Biochemist: How does an antibody grip exposed strands that offer both backbone hydrogen bonds and greasy side chains, with charges nearby? Our target is a bacterial Tail X family protein.

Its sequence: MIIYTTKDGDMLDHICWKHYGTESAVPEVLEANPGLVDLGAVLEAGVEIILPEIATPEPDQGTSLWD

The starting Fv: VH: QVQLQESGPGLVKPSETLSLTCTVSGGSVSEDRTDWGWIRQPPGKGLEWIGSIYSSGSTYYNPSLKSRVTISVDTSKNQFSLKMNSMTAADTAVYYCARSGLTEIDDGFYEYYGYFDYWGQGTLVTVSS VL: QSALTQPPSVSGAPGQRVAISCTGSSANFGTSLTVHWYQQLPRTAPKLLIYGNNKRASGVPDRFSGSQSGTSASLVITGLQPEDEADYFCQSFDYRSNINVFGTGTKVTVL

Co-folded model of the target and the binder:
Amino acid sequence: MIIYTTKDGDMLDHICWKHYGTESAVPEVLEANPGLVDLGAVLEAGVEIILPEIATPEPDQGTSLWD
Amino acid sequence: QVQLQESGPGLVKPSETLSLTCTVSGGSVSEDRTDWGWIRQPPGKGLEWIGSIYSSGSTYYNPSLKSRVTISVDTSKNQFSLKMNSMTAADTAVYYCARSGLTEIDDGFYEYYGYFDYWGQGTLVTVSS
Amino acid sequence: QSALTQPPSVSGAPGQRVAISCTGSSANFGTSLTVHWYQQLPRTAPKLLIYGNNKRASGVPDRFSGSQSGTSASLVITGLQPEDEADYFCQSFDYRSNINVFGTGTKVTVL
């Protein structure tokens, strides 16, 4: 299980891209982190974000092209 | 050093809710990169992890128990708590609170290292009709 | 049917060597089993002995050591002492299901 601690100016789609290799994980990350969506697109430093294992068959579907 | 102390009722009736509290001393329940867990042990049997809560308030649970378990933090009292609904005789066990944490694996990324370095003394909870 | 299996018991005389195995299912742990070990004296809480397969927790004597290969791990006690008589549990995190898994437990008896 992985947690990311944000830096000033971080954006969730870029964090997902770095960790999962795709921004398509953003909905799953928002679901795992209640209230994260309310913080806006640009995040302050020090926000802790749980990066869940993707429950959908993501390795078998659509996202492997840029991993 | 960090010390953990469980408190709560030792006897619970079937179908009722267990409520336990763990008081943290010698450290803060809000310490960064720390998570707080509940583990139980039926008499004469092995250990079962129930769930954990990160200092940020995010929770994760044993899937077999998830539907009836809630873990929460009270930072003003330096405590974290377990609620478990719909108790049965199979839930009779010694309940432990314990501390774990995360280690940095990349810039800003932390991985749960998965061991419990401090444990409470445990409290026996009996479910009896 | 724990995903981590240990022998129910092992025994040795004082001064001898005992080893406790902990075997993980490859379905749960794949090729990357990281194991931690706990000692539980009678009527006490578990106490961390070894973490990260082979690192001793603070205050643990060097007669306790751990190792890991594939989906199996081992706790070794050399120079067995009467106070080592306890239950020993391995534990790991199953990254596929995001659960903490404890081994089935091993009773060490000092003869």
């Amino acid at each position: 299980m992985i947690i990311y601690t944000t830096k000033d100016g971080d954006m969730l789609d870029h964090i997902c891209w770095k960790h999962y290799g795709t921004e398509s994980a953003v909905p799953e990350v928002l679901e795992a982190n209640p209230g994260l969506v309310d913080l806006g697109a640009v995040l302050e430093a020090g926000v802790e974000i749980i990066l869940p294992e993707i429950a959908t068959p993501e390795p078998d579907q659509g996202t492997s092209l840029w991993d | 050093q960090v010390q953990l102390q469980e408190s709560g009722p030792g006897l619970v009736k079937p179908s009722e809710t267990l409520s336990l509290t763990c008081t943290v001393s010698g450290g803060s329940v809000s310490e960064d990169r720390t998570d707080w867990g509940w583990i139980r042990q039926p008499p004469g049997k092995g250990l079962e992890w129930i769930g954990s809560i990160y200092s940020s308030g995010s929770t994760y649970y044993n899937p077999s128990l998830k539907s009836r378990v809630t873990i929460s933090v009270d930072t003003s009292k330096n405590q974290f708590s377990l609620k478990m609904n719909s108790m049965t005789a199979a839930d009779t066990a010694v309940y432990y609170c314990a501390r774990s944490g995360l280690t940095e694996i990349d810039d800003g990324f932390y991985e749960y290292y998965g061991y419990f370095d401090y444990w409470g003394q445990g409290t026996l909870v009996t479910v009896s009709s | 049917q724990s995903a981590l299996t240990q022998p129910p018991s092992v025994s040795g005389a004082p001064g001898q060597r005992v080893a406790i195995s902990c075997t993980g299912s490859s379905a749960n742990f794949g090729t990357s089993l990281t194991v931690h070990w706990y000692q539980q004296l009678p009527r006490t809480a578990p106490k961390l002995l070894i973490y990260g397969n082979n690192k001793r927790a603070s205050g643990v004597p060097d007669r306790f050591s751990g190792s890991q290969s594939g989906t199996s791990a081992s706790l070794v006690i050399t120079g067995l002492q009467p106070e080592d008589e306890a239950d020993y549990f391995c534990q790991s995190f199953d990254y596929r299901s995001n659960i903490n898994v404890f081994g089935t437990g091993t009773k060490v008896t000092v003869l």

Structural biologist: Every structure here is computed, and every effect reflects how a predicted interface is rated, with nothing measured. Numbering runs sequentially along each chain.

Biochemist: What happens with heavy-chain L to A at position 102 and E to Q at 111?

Structural biologist: L102 rests against target I3, and E111 against target I2. The pair is predicted to impair binding, leaving no reliable pose. Alanine may be too small to cover I3, though either swap could be responsible.

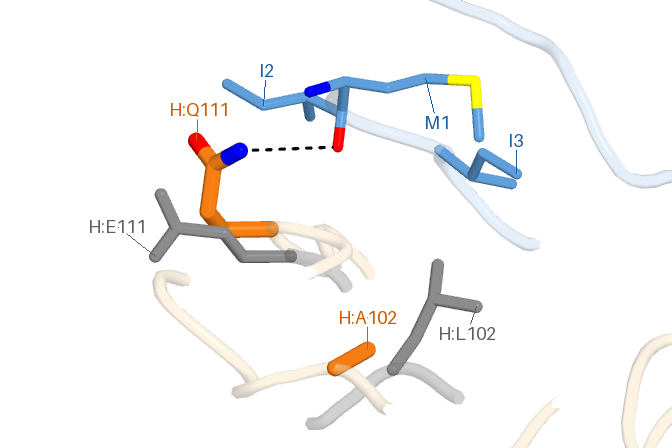
Heavy-chain L to A at 102 and E to Q at 111, old side chains gray and new orange, with target M1, I2 and I3 in blue. Throughout, dashed lines are the polar contacts of just the one model drawn; the discussion ignores those that don't recur across predictions.

Biochemist: Take heavy-chain Y to F at 54, D to R at 107 and F to L at 109, with light-chain N to D at 98.

Structural biologist: On the target, Y54 touches M1, I3 and I50; D107 salt-bridges K7; F109 nestles among Y4, K18, H19 and L51; and N98 grazes M1 and E53. This scores far below the start and cannot be placed confidently. Arginine might repel K7, and leucine might underfill the ring's site.

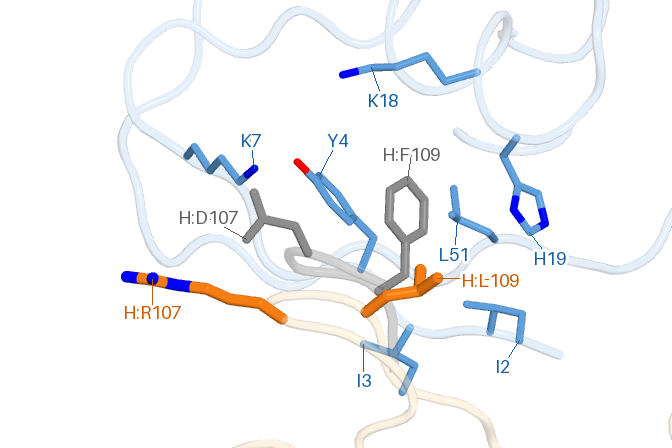
Heavy-chain F to L at 109 and D to R at 107, with target Y4, K7, K18, H19 and L51.

Biochemist: And heavy-chain R to Y at 33 and G to S at 108, with light-chain F to Y at 93?

Structural biologist: R33 skims target T5 and E48, G108 pairs backbones with T5, and F93 meets target M1. The variant is a far poorer predicted binder, with no dependable contacts to explain why. The start remains our working design.

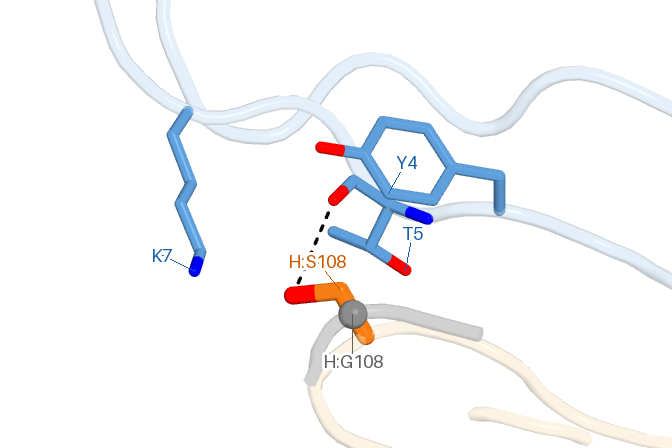
Heavy-chain G to S at 108, with target Y4, T5 and K7.

Biochemist: What about heavy-chain L to F at 102 with G to S at 108?

Structural biologist: L102 touches target I3, and G108 bonds to target T5. This step is predicted to improve binding and becomes the working design. F102 reaches target M1 as well as I3, while S108 keeps the pairing, adds a hydrogen bond to T5's backbone and meets target Y4. Fuller coverage of the strand probably helps, but neither swap is isolated.

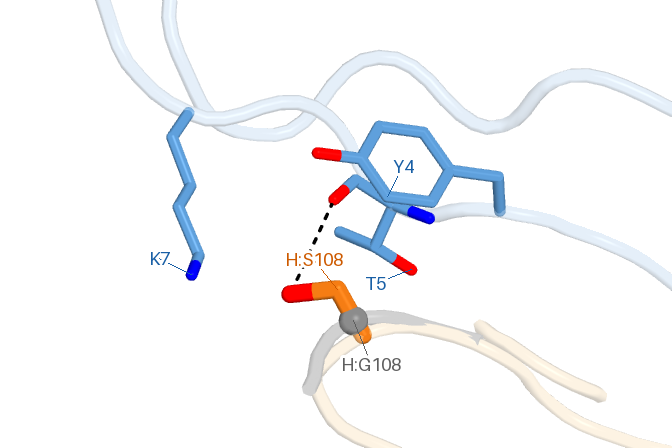
Heavy-chain G to S at 108, beside target Y4, T5 and K7.

Biochemist: From there, heavy-chain D to N at 107 and S to N at 108?

Structural biologist: D107 pairs with target K7, and S108 with target Y4 and T5. Predicted binding is essentially unchanged, so the working design stays. N108 keeps serine's contacts, while N107 loses the salt bridge and only brushes Y4, suggesting that bridge is dispensable.

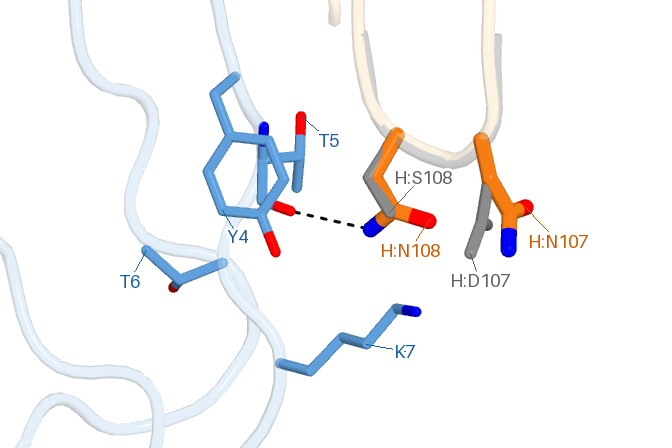
Heavy-chain D to N at 107 and S to N at 108, with target Y4 through K7.

Biochemist: Heavy-chain I to V at 105 and D to W at 107?

Structural biologist: I105 grazes target I2, and D107 bridges to target K7. These swaps are predicted to destabilize the complex greatly, and no clear pose emerges. Since asparagine seems tolerated at 107, tryptophan's bulk or the shorter valine may be to blame.

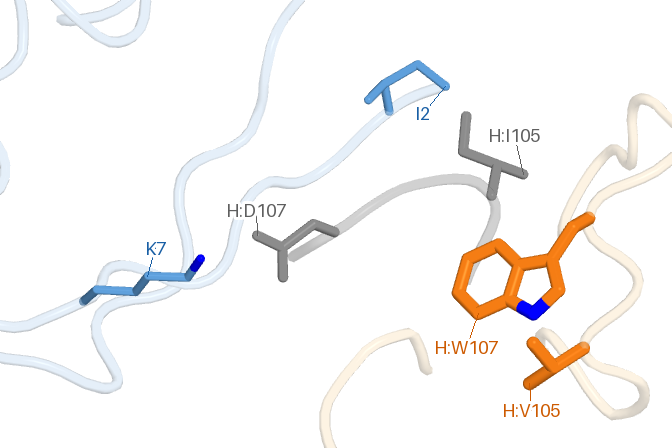
Heavy-chain I to V at 105 and D to W at 107, overlaid on the earlier pose with target I2 and K7.

Biochemist: Consider heavy-chain R to W at 33, S to P at 58, F to Y at 102 and Y to T at 110.

Structural biologist: R33's backbone bonds to target E48, and S58 to target A32's backbone. F102 covers target M1 and I3, while Y110 lies against I3 and pairs backbones with it. The combination scores far below the working design. Its placement is uncertain, leaving the cause open.

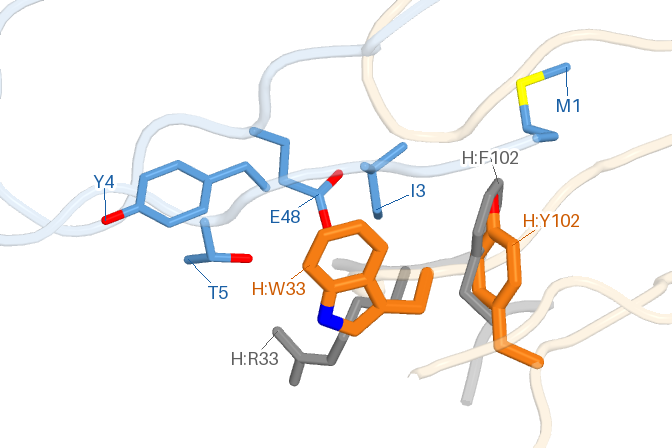
Heavy-chain R to W at 33 and F to Y at 102, overlaid on the earlier pose with target M1, I3 and E48.

Biochemist: And heavy-chain R to D at 33 with Y to W at 110?

Structural biologist: The old residues engage target E48 and I3, respectively. This is predicted to impair binding severely, with no trustworthy pose. Aspartate could repel E48, or tryptophan could crowd the strand.

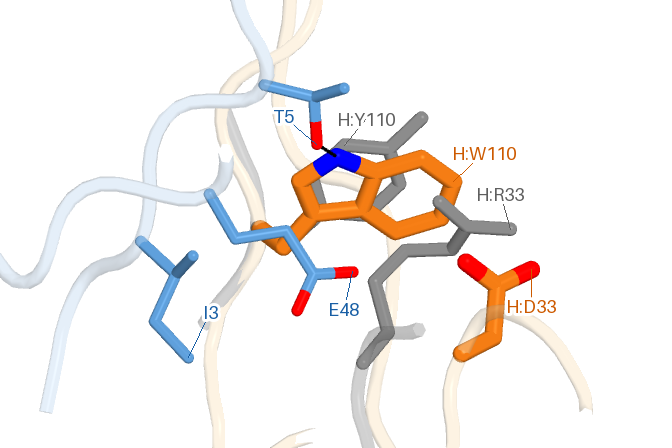
Heavy-chain R to D at 33 and Y to W at 110, with target I3, T5 and E48.

Biochemist: How about heavy-chain R to Y at 33 and D to Y at 35, with light-chain T to G at 31?

Structural biologist: Only R33 has a steady partner, target E48. The result is a better predicted binder, and all three swaps carry forward. Y33 lies against target I3 and E48 and hydrogen-bonds to target T5. A ring with a hydroxyl plausibly suits this partly greasy, partly polar patch, although the other swaps could help indirectly.

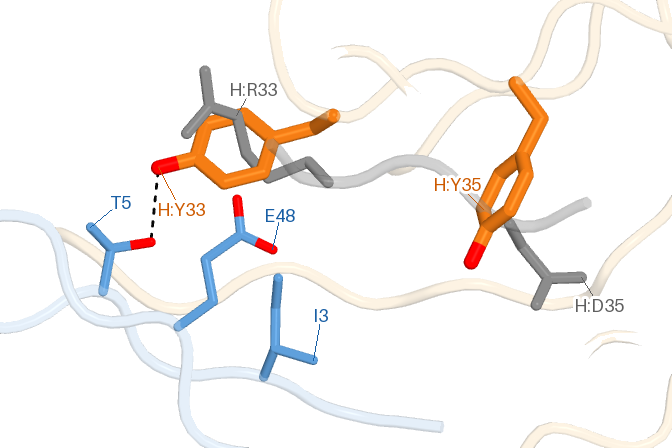
Heavy-chain R to Y at 33 and D to Y at 35, with target I3, T5 and E48.

Biochemist: Now heavy-chain G to S at 101 and Y to E at 115, with light-chain V to A at 35 and F to Y at 93?

Structural biologist: F93 now just brushes target M1, and the rest lack steady target contacts. This step is predicted to stabilize the complex and becomes the working design. Contacts at these positions stay the same, so they don't explain the gain.

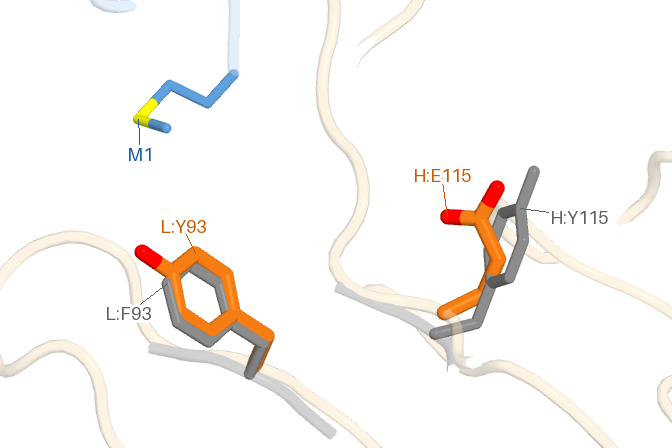
Light-chain F to Y at 93 and heavy-chain Y to E at 115, with target M1.

Biochemist: Heavy-chain E to D at 111 and light-chain Y to F at 95?

Structural biologist: E111 leans on target I2, and Y95 on target M1 and I50. The pair scores far below the working design. Both replacements keep those contacts, and F95 adds target A32. However, heavy-chain Y33, F102 and I105 lose their packing against target I3, M1 and I2, respectively, so even conservative swaps may shift the wider fit.

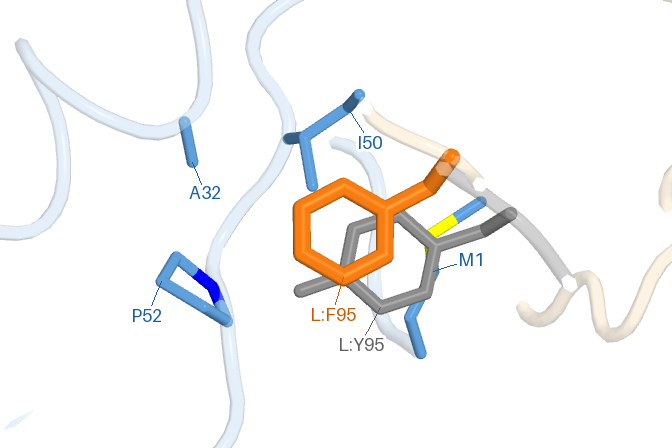
Light-chain Y to F at 95, with target M1, A32, I50 and P52.

Biochemist: What of heavy-chain I to V at 105 with S to D at 108?

Structural biologist: I105 sits against target I2, and S108 contacts target Y4 and T5. We get a much poorer predicted binder. D108 retains those contacts and gains a salt bridge to target K7, but V105 lets go of I2. Hydrophobic packing may matter more here than an added charge pair.

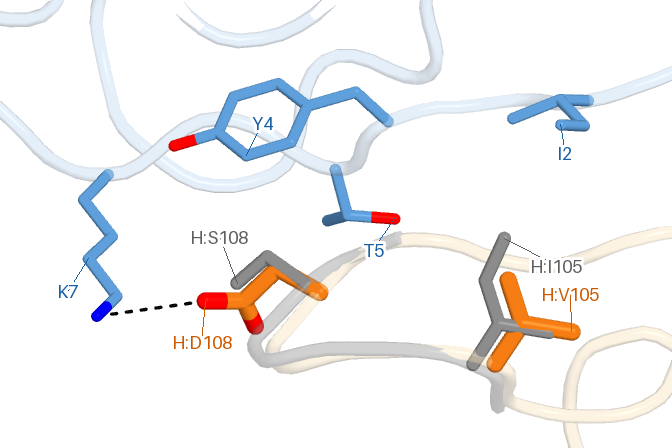
Heavy-chain I to V at 105 and S to D at 108, with target I2, Y4, T5 and K7.

Biochemist: Take heavy-chain Y to F at 33 and Y to Q at 110, with light-chain Y to P at 95.

Structural biologist: On the target, Y33 engages I3, T5 and E48; Y110, I3; and Y95, M1 and I50. These swaps are predicted to impair binding sharply. F33 loses the T5 bond, Q110 keeps only backbone pairing, and P95 merely skims target M1 and E53. Heavy-chain Y54 and I105 also release target E48 and I2, while heavy-chain D32 nears the like-charged E48. The losses probably add up.

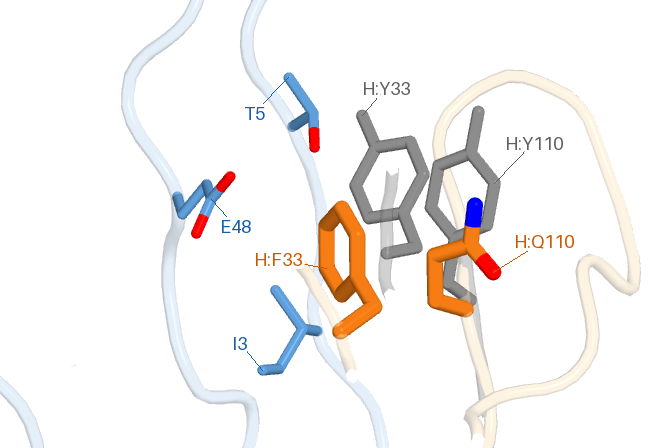
Heavy-chain Y to F at 33 and Y to Q at 110, with target I3, T5 and E48.

Biochemist: Heavy-chain D to S at 106, D to T at 107 and Y to W at 112, plus light-chain Y to R at 93?

Structural biologist: D106 grazes target K18, and D107 bridges to target K7. Y112 packs and pairs backbones with target M1, which Y93 brushes. This scores far below the working design, with no settled pose. Bulk or charge beside the greasy M1 may be unwelcome.

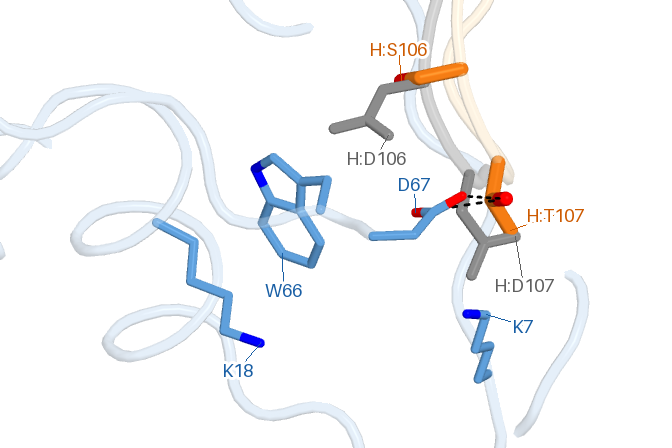
Heavy-chain D to S at 106 and D to T at 107, with target K7, K18, W66 and D67.

Biochemist: And heavy-chain D to E at 106 with Y to F at 112?

Structural biologist: D106 lightly touches target K18, and Y112 holds target M1. The variant is a poorer predicted binder. F112 preserves the M1 contacts and E106 loses only that light touch, so the contacts explain little.

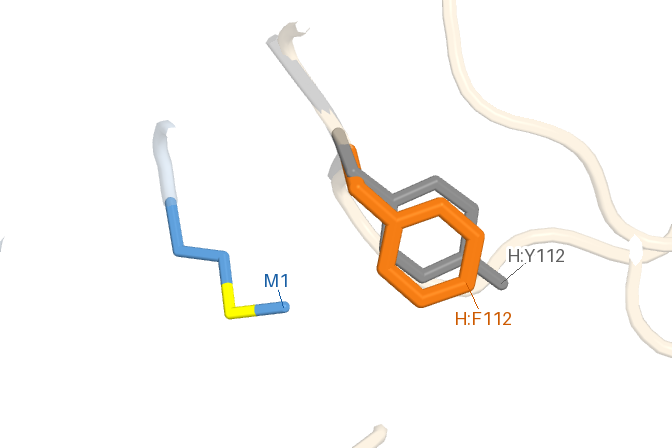
Heavy-chain Y to F at 112, with target M1.

Biochemist: Heavy-chain F to Y at 102 with light-chain Y to R at 93?

Structural biologist: F102 covers target M1 and I3, and Y93 skims M1. The pair is predicted to destabilize the complex greatly, leaving its geometry unresolved. Either swap may bring too much polarity to a hydrophobic patch.

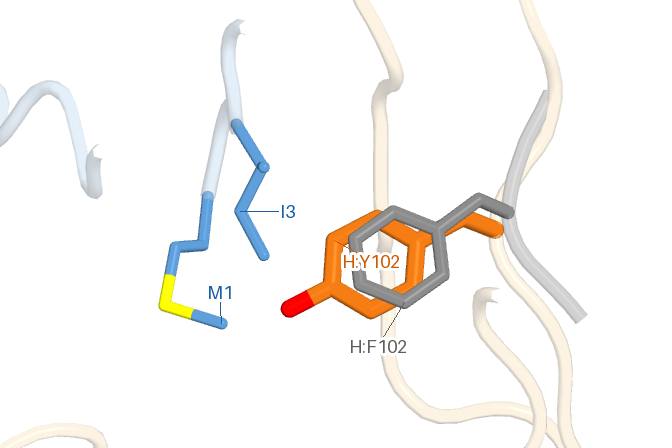
Heavy-chain F to Y at 102, with target M1 and I3.

Biochemist: What about heavy-chain Y to D at 35, F to P at 102 and I to L at 105, with light-chain Y to F at 93?

Structural biologist: Y35 has no steady target partner, F102 covers target M1 and I3, I105 meets target I2, and Y93 grazes M1. This scores far below the working design and lacks a reliable pose. Proline might sacrifice packing and distort the loop, though the other swaps could contribute.

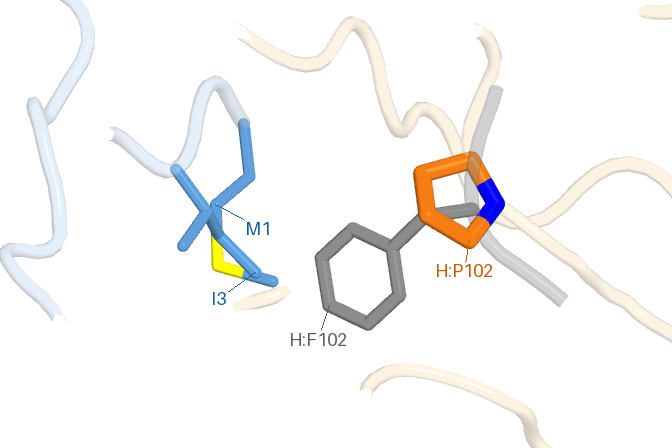
Heavy-chain F to P at 102, with target M1 and I3.

Biochemist: Which design comes out best overall?

Structural biologist: The working design from step ten, a far better predicted binder than the start, with a confidently modelled interface. It carries heavy-chain Y33, Y35, S101, F102, S108 and E115, and light-chain G31, A35 and Y93.

Its sequence: VH: QVQLQESGPGLVKPSETLSLTCTVSGGSVSEDYTYWGWIRQPPGKGLEWIGSIYSSGSTYYNPSLKSRVTISVDTSKNQFSLKMNSMTAADTAVYYCARSSFTEIDDSFYEYYGEFDYWGQGTLVTVSS VL: QSALTQPPSVSGAPGQRVAISCTGSSANFGGSLTAHWYQQLPRTAPKLLIYGNNKRASGVPDRFSGSQSGTSASLVITGLQPEDEADYFCQSYDYRSNINVFGTGTKVTVL

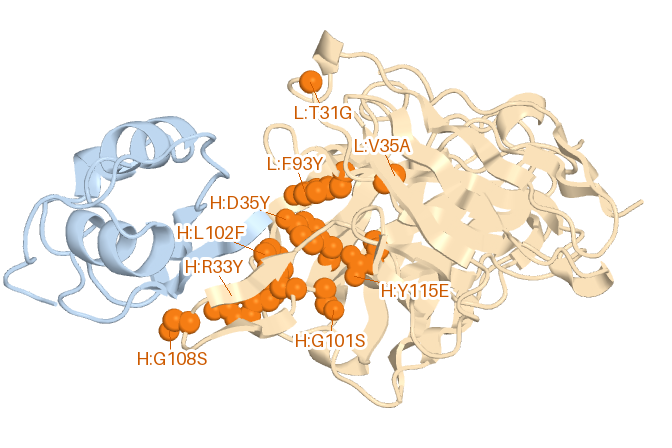
The final complex, target pale blue and binder pale orange, with side chains that differ from the start as orange spheres.

Biochemist: So what does this target want?

Structural biologist: The predictions favor a loop that pairs with the target's first strand, joining the backbones of heavy-chain S108, Y110 and Y112 to target T5, I3 and M1. They favor rings over target M1 and I3, supplied by heavy-chain Y33, F102, Y110 and Y112 and light-chain Y95, with Y33 also bonding to T5. Elsewhere on the heavy chain, they favor F109 against the patch around target Y4, Y54 bonding to target E48, the full reach of I105 and E111 at target I2, and a small, neutral polar residue at 108. The salt bridge to target K7 looks optional. They disfavor shortening the packing residues, adding polarity beside M1, and placing bulky side chains at heavy-chain 107, though each of these lessons is inferred from swaps made together.